# Residue replacements in a minibinder against segregation and condensation protein B

The target is bacterial segregation and condensation protein B.

Target sequence: MERVFLKKAIESILFVSQKPVSIRDLHKVFSDVDLEEITGCLEELIREWRDLDRGFSIYEVGGGYQFRTCPSYSDFIARFKEIKPFKLSRAALEVLAIVAYRQPITRLEIDYIRGVDSSGVIGVLLDKRLIEIKGRKEVVGRPFLYGTTQEFLEVFGLRSLEDLPTLKEIEEIDRELKLISGD

Starting binder sequence: MSKEELYELYKLLIEKFKDDEEILDIIRDIYNEAMSKGDFAAAHRRFKYYVFFAAWVLRKERRRRQ

Predicted complex (target, then binder):
Amino acid sequence: MERVFLKKAIESILFVSQKPVSIRDLHKVFSDVDLEEITGCLEELIREWRDLDRGFSIYEVGGGYQFRTCPSYSDFIARFKEIKPFKLSRAALEVLAIVAYRQPITRLEIDYIRGVDSSGVIGVLLDKRLIEIKGRKEVVGRPFLYGTTQEFLEVFGLRSLEDLPTLKEIEEIDRELKLISGD
Amino acid sequence: MSKEELYELYKLLIEKFKDDEEILDIIRDIYNEAMSKGDFAAAHRRFKYYVFFAAWVLRKERRRRQ
């Protein structure tokens, strides 16, 4: 299969997909093409769309690849589609943050960090599929362990959890505090 | 965590996010709750894990996922 034809075929699949498409998903379609060639075509497509500087591009999301509109145009798109804003209460946002950085984590551990009961908020996040039960902690009571979902990655446009605002920013604040307090 | 240490952290965060009123409201709410309840360690943990994530998420929410 010619490389130009393969790139256009990959691009077409990304265009019609509603979910991120993995290299493994593409390999199922192009089973006679080496994974390395598929990966190379994807890397070229990503670079080419980025360099075109258009209203949408190819992004790595949730271990796959997807066309997405550039963030600068999201308000216009929301007005056109008349979609409701995505909303989390401040409490839900806080619990989500704790789970994102501390997963796998129990409800009691979340409560400790927050200083208040989180059971109702955990229920909301489960219902929105932003968090899920990952297992049980091997201690007395065997409480549930929570973590973020694939849907969390898709909602926030993340390649993986490594794309979260890093603890580097938090460490910088801690470092500044040490300088002020005299180390 | 002392009251004085929390106040210094509060001042740093207020300056860092001075142009983002929604995040400033969150920072103020956490600080005021800590002063009311006397639970400065909880406020420090909430600043550590919540404020930076909230800033990033609220920026994403403002732009909408597409």

All structures and outcomes here are inferred by computation rather than measured.

Step 1. Is the starting binder improved by D25→Q + A54→V? Prediction: It appears not; binding worsens. Binder A54, in helix 3, rests against target L93, while binder D25, in helix 2, grazes target R90. The variant cannot be placed reliably on the target, so its contacts are unknown. A branched valine may crowd L93, or glutamine may give up an attraction to R90, but the two effects cannot be separated. The starting design remains the running best.

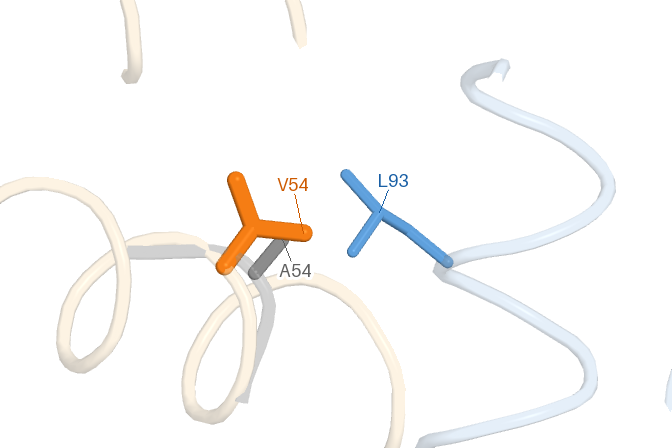
Binder A54→V beside target L93, with the old side chain gray, the new one orange and the target's residues blue. Each close-up shows one of several predicted models, with close polar atoms joined by dashes; the text follows the consensus of the predictions, so the two can differ.

Step 2. Does L58→Y leave binding unchanged? Prediction: No, binding goes up. Binder L58, in helix 3, has no lasting contact with the target, whereas the tyrosine settles against target L93. The larger ring probably covers a hydrophobic surface that leucine cannot reach. Elsewhere, binder H44 gains a hydrogen bond to target D174, and binder Y49 comes to lie against target Y101. The replacement is carried forward.

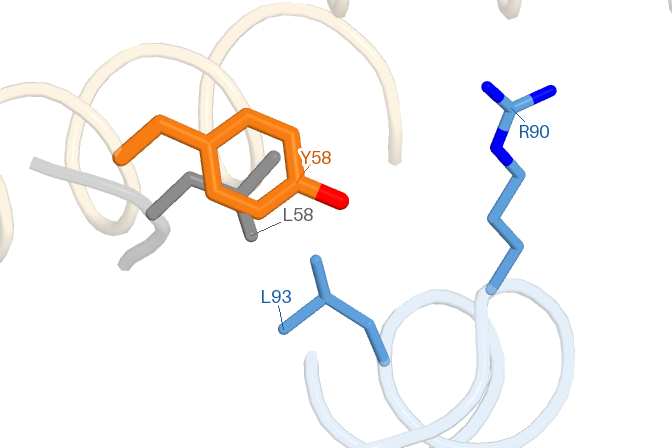
Binder L58→Y, shown with target R90 and L93.

Step 3. How would you characterise the impact of M1→R on the bound state? Prediction: The bound state is destabilised. Binder M1, in the loop that begins the chain, only brushes target L177, and arginine finds no consistent partner. The hydrogen bond from binder H44 to target D174 disappears, but so does a presumably unfavorable approach between binder E5 and target D183. These mixed changes do not clearly explain the decline. M1 stays.

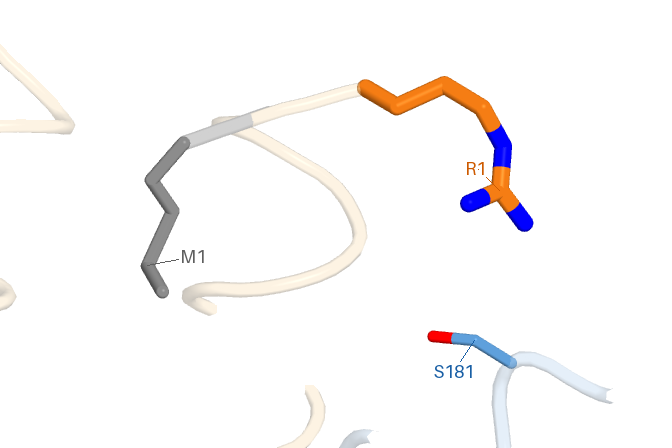
Binder M1→R near target S181, with the old binder laid onto the new pose.

Step 4. Is L12→K + H44→R an upgrade? Prediction: Yes, an upgrade. In helix 1, binder position 12 trades a hydrophobic contact with target I180 for a salt bridge to target E176. In helix 3, binder position 44 turns its hydrogen bond with target D174 into a salt bridge. Binder E5 also no longer sits close to the like charge of target D183. Positive side chains seem to suit this acidic stretch of the target, although neither replacement can be credited alone. Both join the running best.

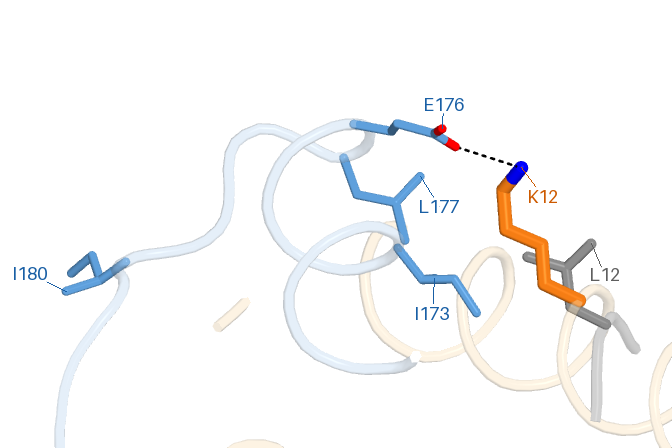
Binder L12→K among target I173, E176, L177 and I180.

Step 5. Is the S2→T + E8→K variant a weaker or stronger partner for the target? Prediction: Stronger, it appears. Binder position 2, in the opening loop, has no regular partner before or after. Binder position 8, in helix 1, leans on target L177 as either residue, and binder L9 loses contact with target I173. The contacts do not account for the gain, though lysine may be more welcome than glutamate near the target's acidic end. Both replacements are kept.

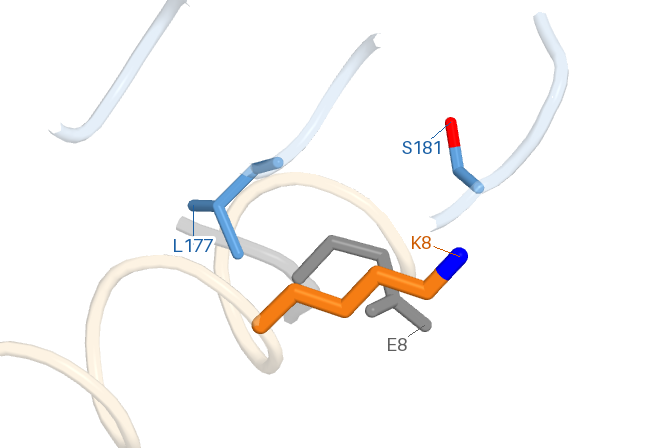
Binder E8→K next to target L177 and S181.

Step 6. Is binding gained or reduced with K48→A? Prediction: Reduced, and by a wide margin. Binder K48, in helix 3, lightly touches target L167, I170 and E171, while alanine sits against I170. Binder F52 and W56 gain contacts with target I173 and L164, respectively. However, binder K8 leaves target L177, and binder K16 loses its salt bridge to target E169. The shorter side chain may let the binder shift at the expense of helix 1. K48 is retained.

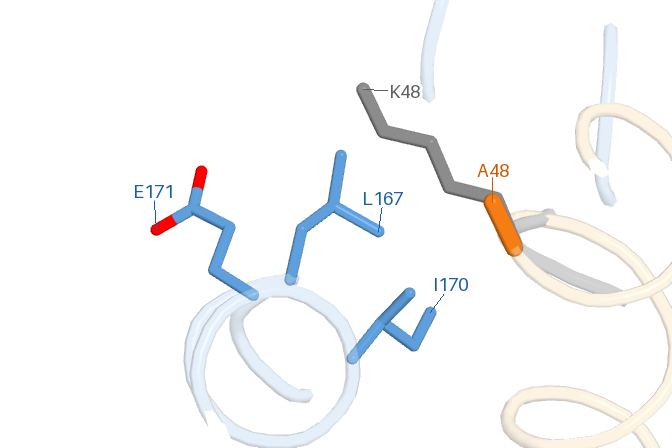
Binder K48→A with target L167, I170 and E171.

Step 7. Is this binder improved by Y7→E + F40→Y? Prediction: It appears not; little changes. Binder position 7 lies in helix 1 and position 40 in helix 3, and neither engages the target consistently with the old or the new side chain. That probably explains why even exchanging a ring for an acid is tolerated. Neither replacement is kept.

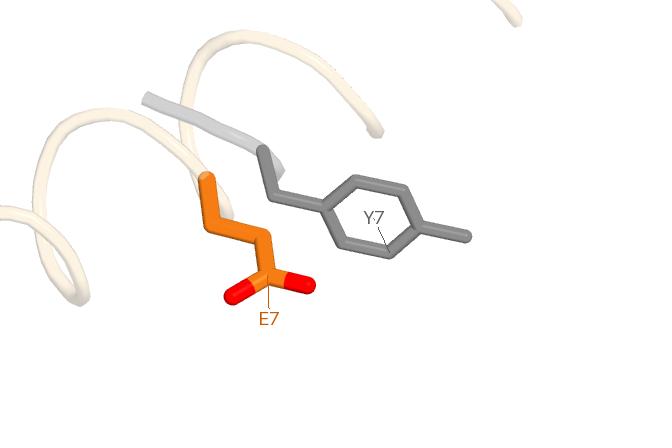
Binder Y7→E, with no target residue close enough to draw.

Step 8. Does A34→G + F40→Y leave binding unchanged? Prediction: Yes, essentially unchanged. Binder A34, in helix 2, and binder F40 have no settled contact with the target, and their replacements make none. Glycine often destabilises a helix, but no such cost is evident for this pair. The running best stays as it is.

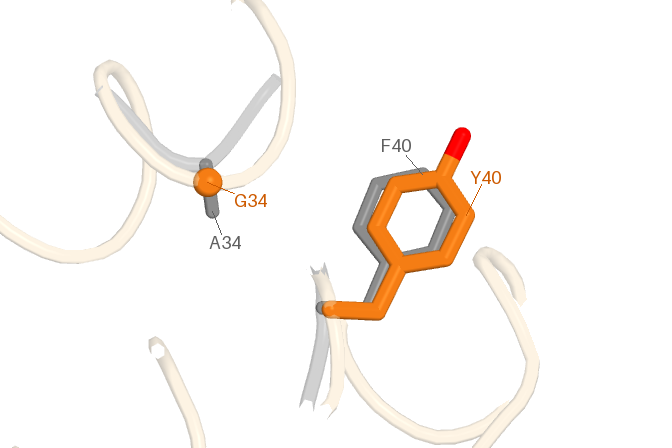
Binder A34→G + F40→Y, with no target residue within drawing range.

Step 9. How would you characterise the impact of F40→Y alone on the bound state? Prediction: The bound state is practically unaltered. Tyrosine adds a hydroxyl to the binder's ring but, like phenylalanine, finds no dependable partner on the target. This agrees with the paired replacements in steps 7 and 8. F40 stays.

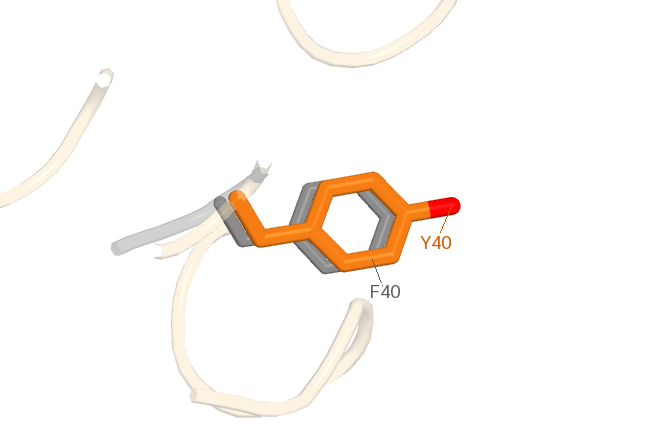
Binder F40→Y, with no target residue near enough to show.

Step 10. Is R46→Y an upgrade? Prediction: No, a severe downgrade. Binder R46, in helix 3, lies against target E94 and R114 and forms a salt bridge with E94. With tyrosine, no trustworthy arrangement of the complex emerges. The salt bridge is probably worth more than any relief from removing a positive charge beside target R114. The replacement is dropped.

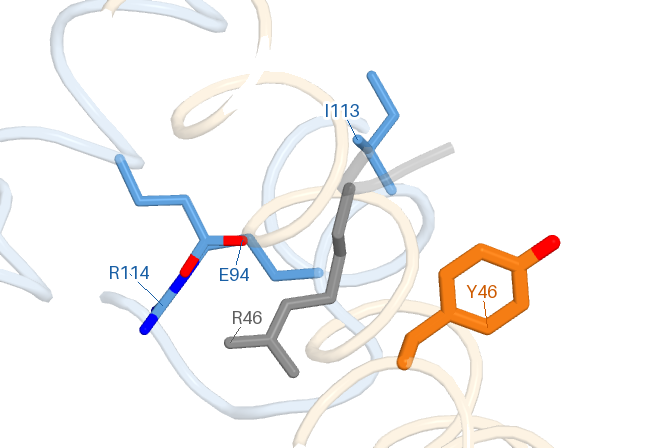
Binder R46→Y laid onto the earlier design's pose, with target E94, I113 and R114.

Step 11. Is the R46→F + K48→A variant a weaker or stronger partner for the target? Prediction: Much weaker, it appears. Phenylalanine cannot reproduce the salt bridge from binder R46 to target E94, and alanine removes the binder lysine near target L167, I170 and E171. How the variant would sit is uncertain. Because K48→A is already very costly alone, this step cannot reveal the share due to phenylalanine. Neither is carried forward.

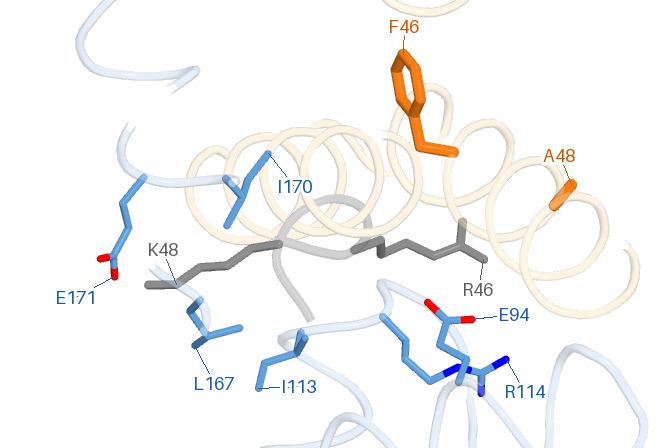
Binder R46→F + K48→A laid onto the earlier design's pose, with target E94, I113, R114, L167, I170 and E171.

Step 12. Is binding gained or reduced with R46→W? Prediction: Sharply reduced. Tryptophan offers a broad surface but no charge to pair with target E94, and the binder again has no reliable placement. Together with step 10, this suggests that aromatic bulk cannot stand in for the charge and flexible reach of arginine here. R46 remains in the running best.

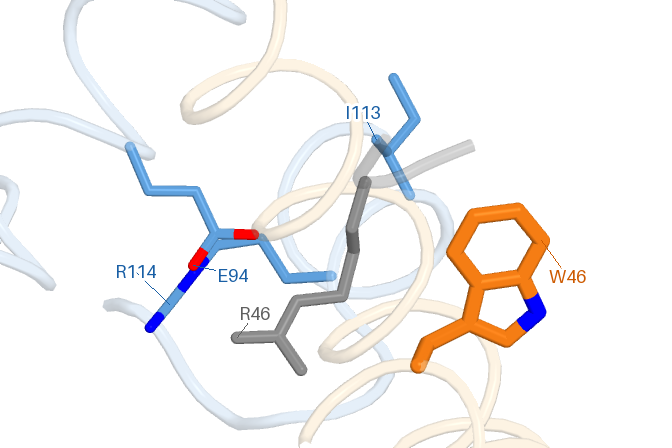
Binder R46→W laid onto the earlier design's pose, beside target E94, I113 and R114.

Step 13. Is this binder improved by Y49→A + E61→R? Prediction: It appears not; binding worsens greatly. Binder Y49, in helix 3, nestles among target Y101, R102, I113 and L167 and hydrogen-bonds to R102. Alanine only skims target A97, I98, Y101 and I113. Further along the helix, binder E61 grazes target F86, and arginine grazes both F86 and target K87. Binder F52 gains a contact with target I173, but binder K8, K12 and Y50 lose their packing against target L177, I173 and R90, respectively. The missing ring is the likelier cause, though it is not tested alone. Both replacements are discarded.

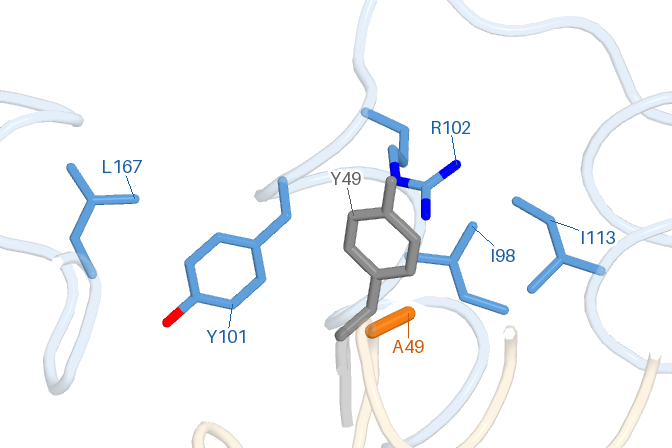
Binder Y49→A among target I98, Y101, R102, I113 and L167.

Step 14. Does Y49→N + Y50→Q leave binding unchanged? Prediction: No, binding goes down steeply. Binder Y49 loses the ring that meets target Y101, R102, I113 and L167. So does its helix 3 neighbor Y50, whose ring covers target R90, L93 and E94 and which hydrogen-bonds to the backbone of R90. The new contacts cannot be read, because the complex is too uncertain. Small polar amides probably cannot fill the space of these rings. Both tyrosines stay.

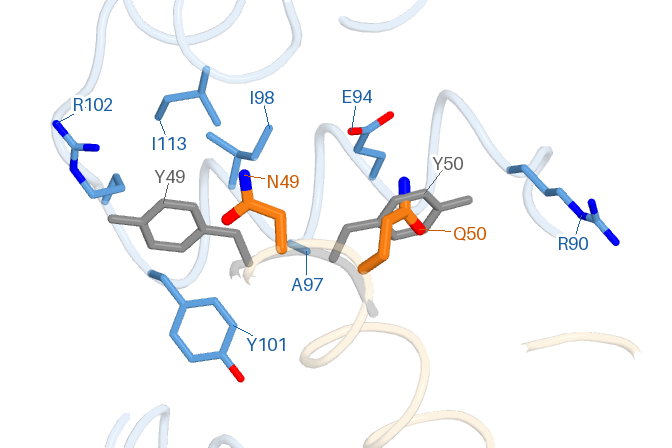
Binder Y49→N + Y50→Q laid onto the earlier design's pose, with target R90, E94, Y101, R102 and I113 among the residues drawn.

Step 15. How would you characterise the impact of A34→G alone on the bound state? Prediction: The bound state is much the same. Neither alanine nor glycine at this position in binder helix 2 holds a contact with the target. As in step 8, the methyl group seems to matter little to the interface. The running best keeps A34.

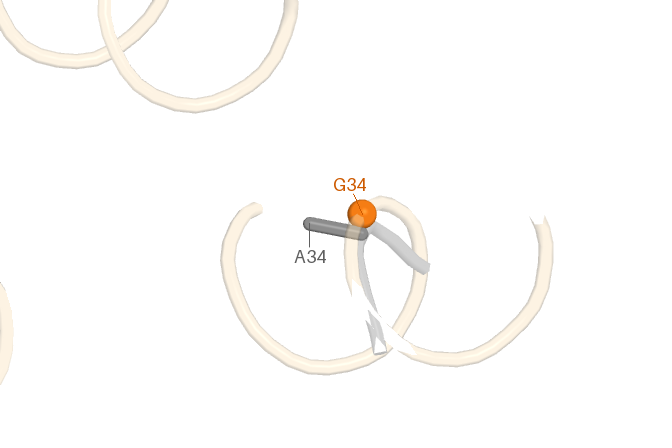
Binder A34→G, with no target residue close enough to appear.

Step 16. Is K8→A + L13→A an upgrade? Prediction: No, a large downgrade. In helix 1, binder K8 rests on target L177 and binder L13 brushes target I170 and I173, while neither alanine keeps a contact. Binder K12 also parts from target I173, binder K16 loses its salt bridge to target E169, and binder Y49 leaves target L167, although binder F53 picks up target L96. One or both long side chains may help seat helix 1 against the target. Neither replacement is adopted.

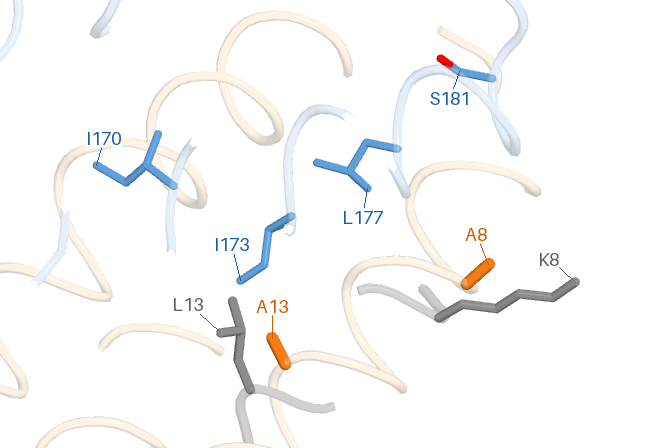
Binder K8→A + L13→A with target I170, I173, L177 and S181.

Step 17. Is the K60→R variant a weaker or stronger partner for the target? Prediction: Apparently neither. Binder K60, late in helix 3, makes glancing contact with target F156, and arginine forms a hydrogen bond to that residue's backbone. The charge is preserved, and the new bond may do little more than replace one with water. K60 stays.

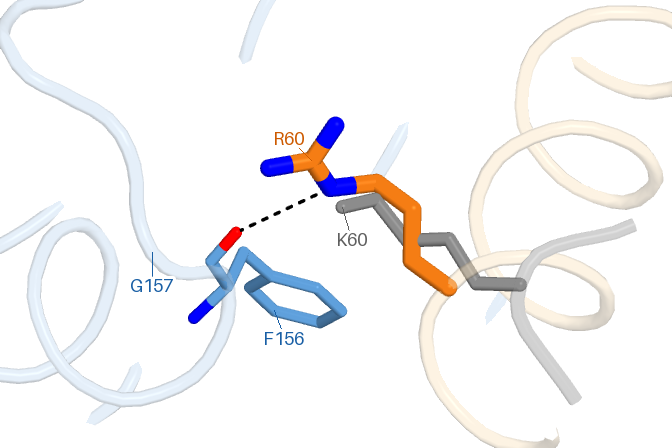
Binder K60→R beside target F156 and G157.

Step 18. Is binding gained or reduced with Y50→E? Prediction: Greatly reduced. Binder Y50 lies across target R90, L93 and E94 and hydrogen-bonds to the R90 backbone, whereas the glutamate variant has no credible bound arrangement. Glutamate might in principle pair with R90, but it gives up the ring and probably puts a negative charge beside hydrophobic L93 and acidic E94. Y50 is retained.

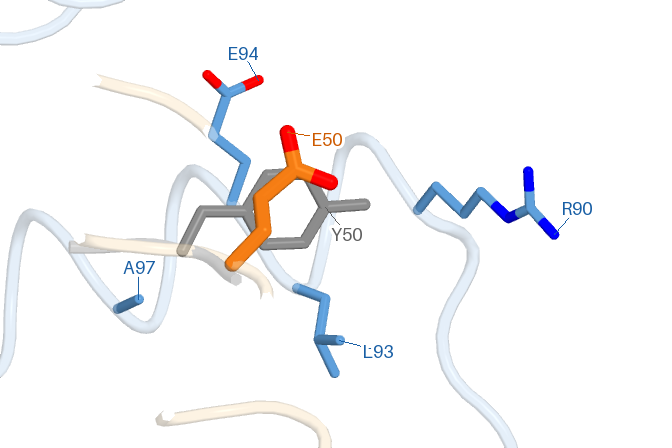
Binder Y50→E laid onto the earlier design's pose, with target R90, L93, E94 and A97.

The overall best is the design from step 5, which carries S2→T + E8→K + L12→K + H44→R + L58→Y. It is predicted to bind far better than the starting design, and its interface is modelled with confidence.

Final binder sequence: MTKEELYKLYKKLIEKFKDDEEILDIIRDIYNEAMSKGDFAAARRRFKYYVFFAAWVYRKERRRRQ

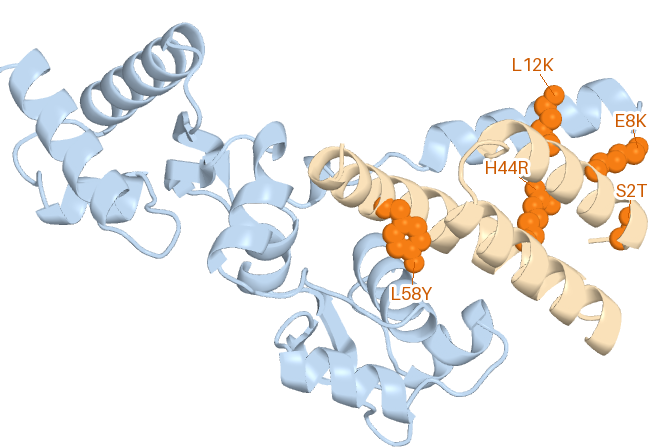
The whole final complex, with the target pale blue, the binder pale orange and the side chains that differ from the start as orange spheres.

Against this target, the predictions favor an aromatic and hydrophobic face on binder helix 3. Binder Y49 fits among target Y101, R102, I113 and L167, while binder Y50 and Y58 meet target L93. Binder F52, F53, W56 and V57 complete that face, though none is varied here.

Around it, the predictions favor complementary charges. Binder R46 pairs with target E94, and binder K12, K16 and R44 pair with target E176, E169 and D174, respectively. Binder D25 and D29 supply acids for target R90. Lysine is preferred to alanine at binder position 48 despite its light contacts, and it also appears suitable at position 8, where the evidence comes only from paired replacements.

The predictions argue against aromatic rings at binder position 46, glutamate at 50 and arginine at 1. They also disfavor the combinations that shrink binder Y49, trim K8 and L13, or introduce D25→Q + A54→V. The replacements tried at binder positions 7, 34, 40 and 60 offer no expected benefit.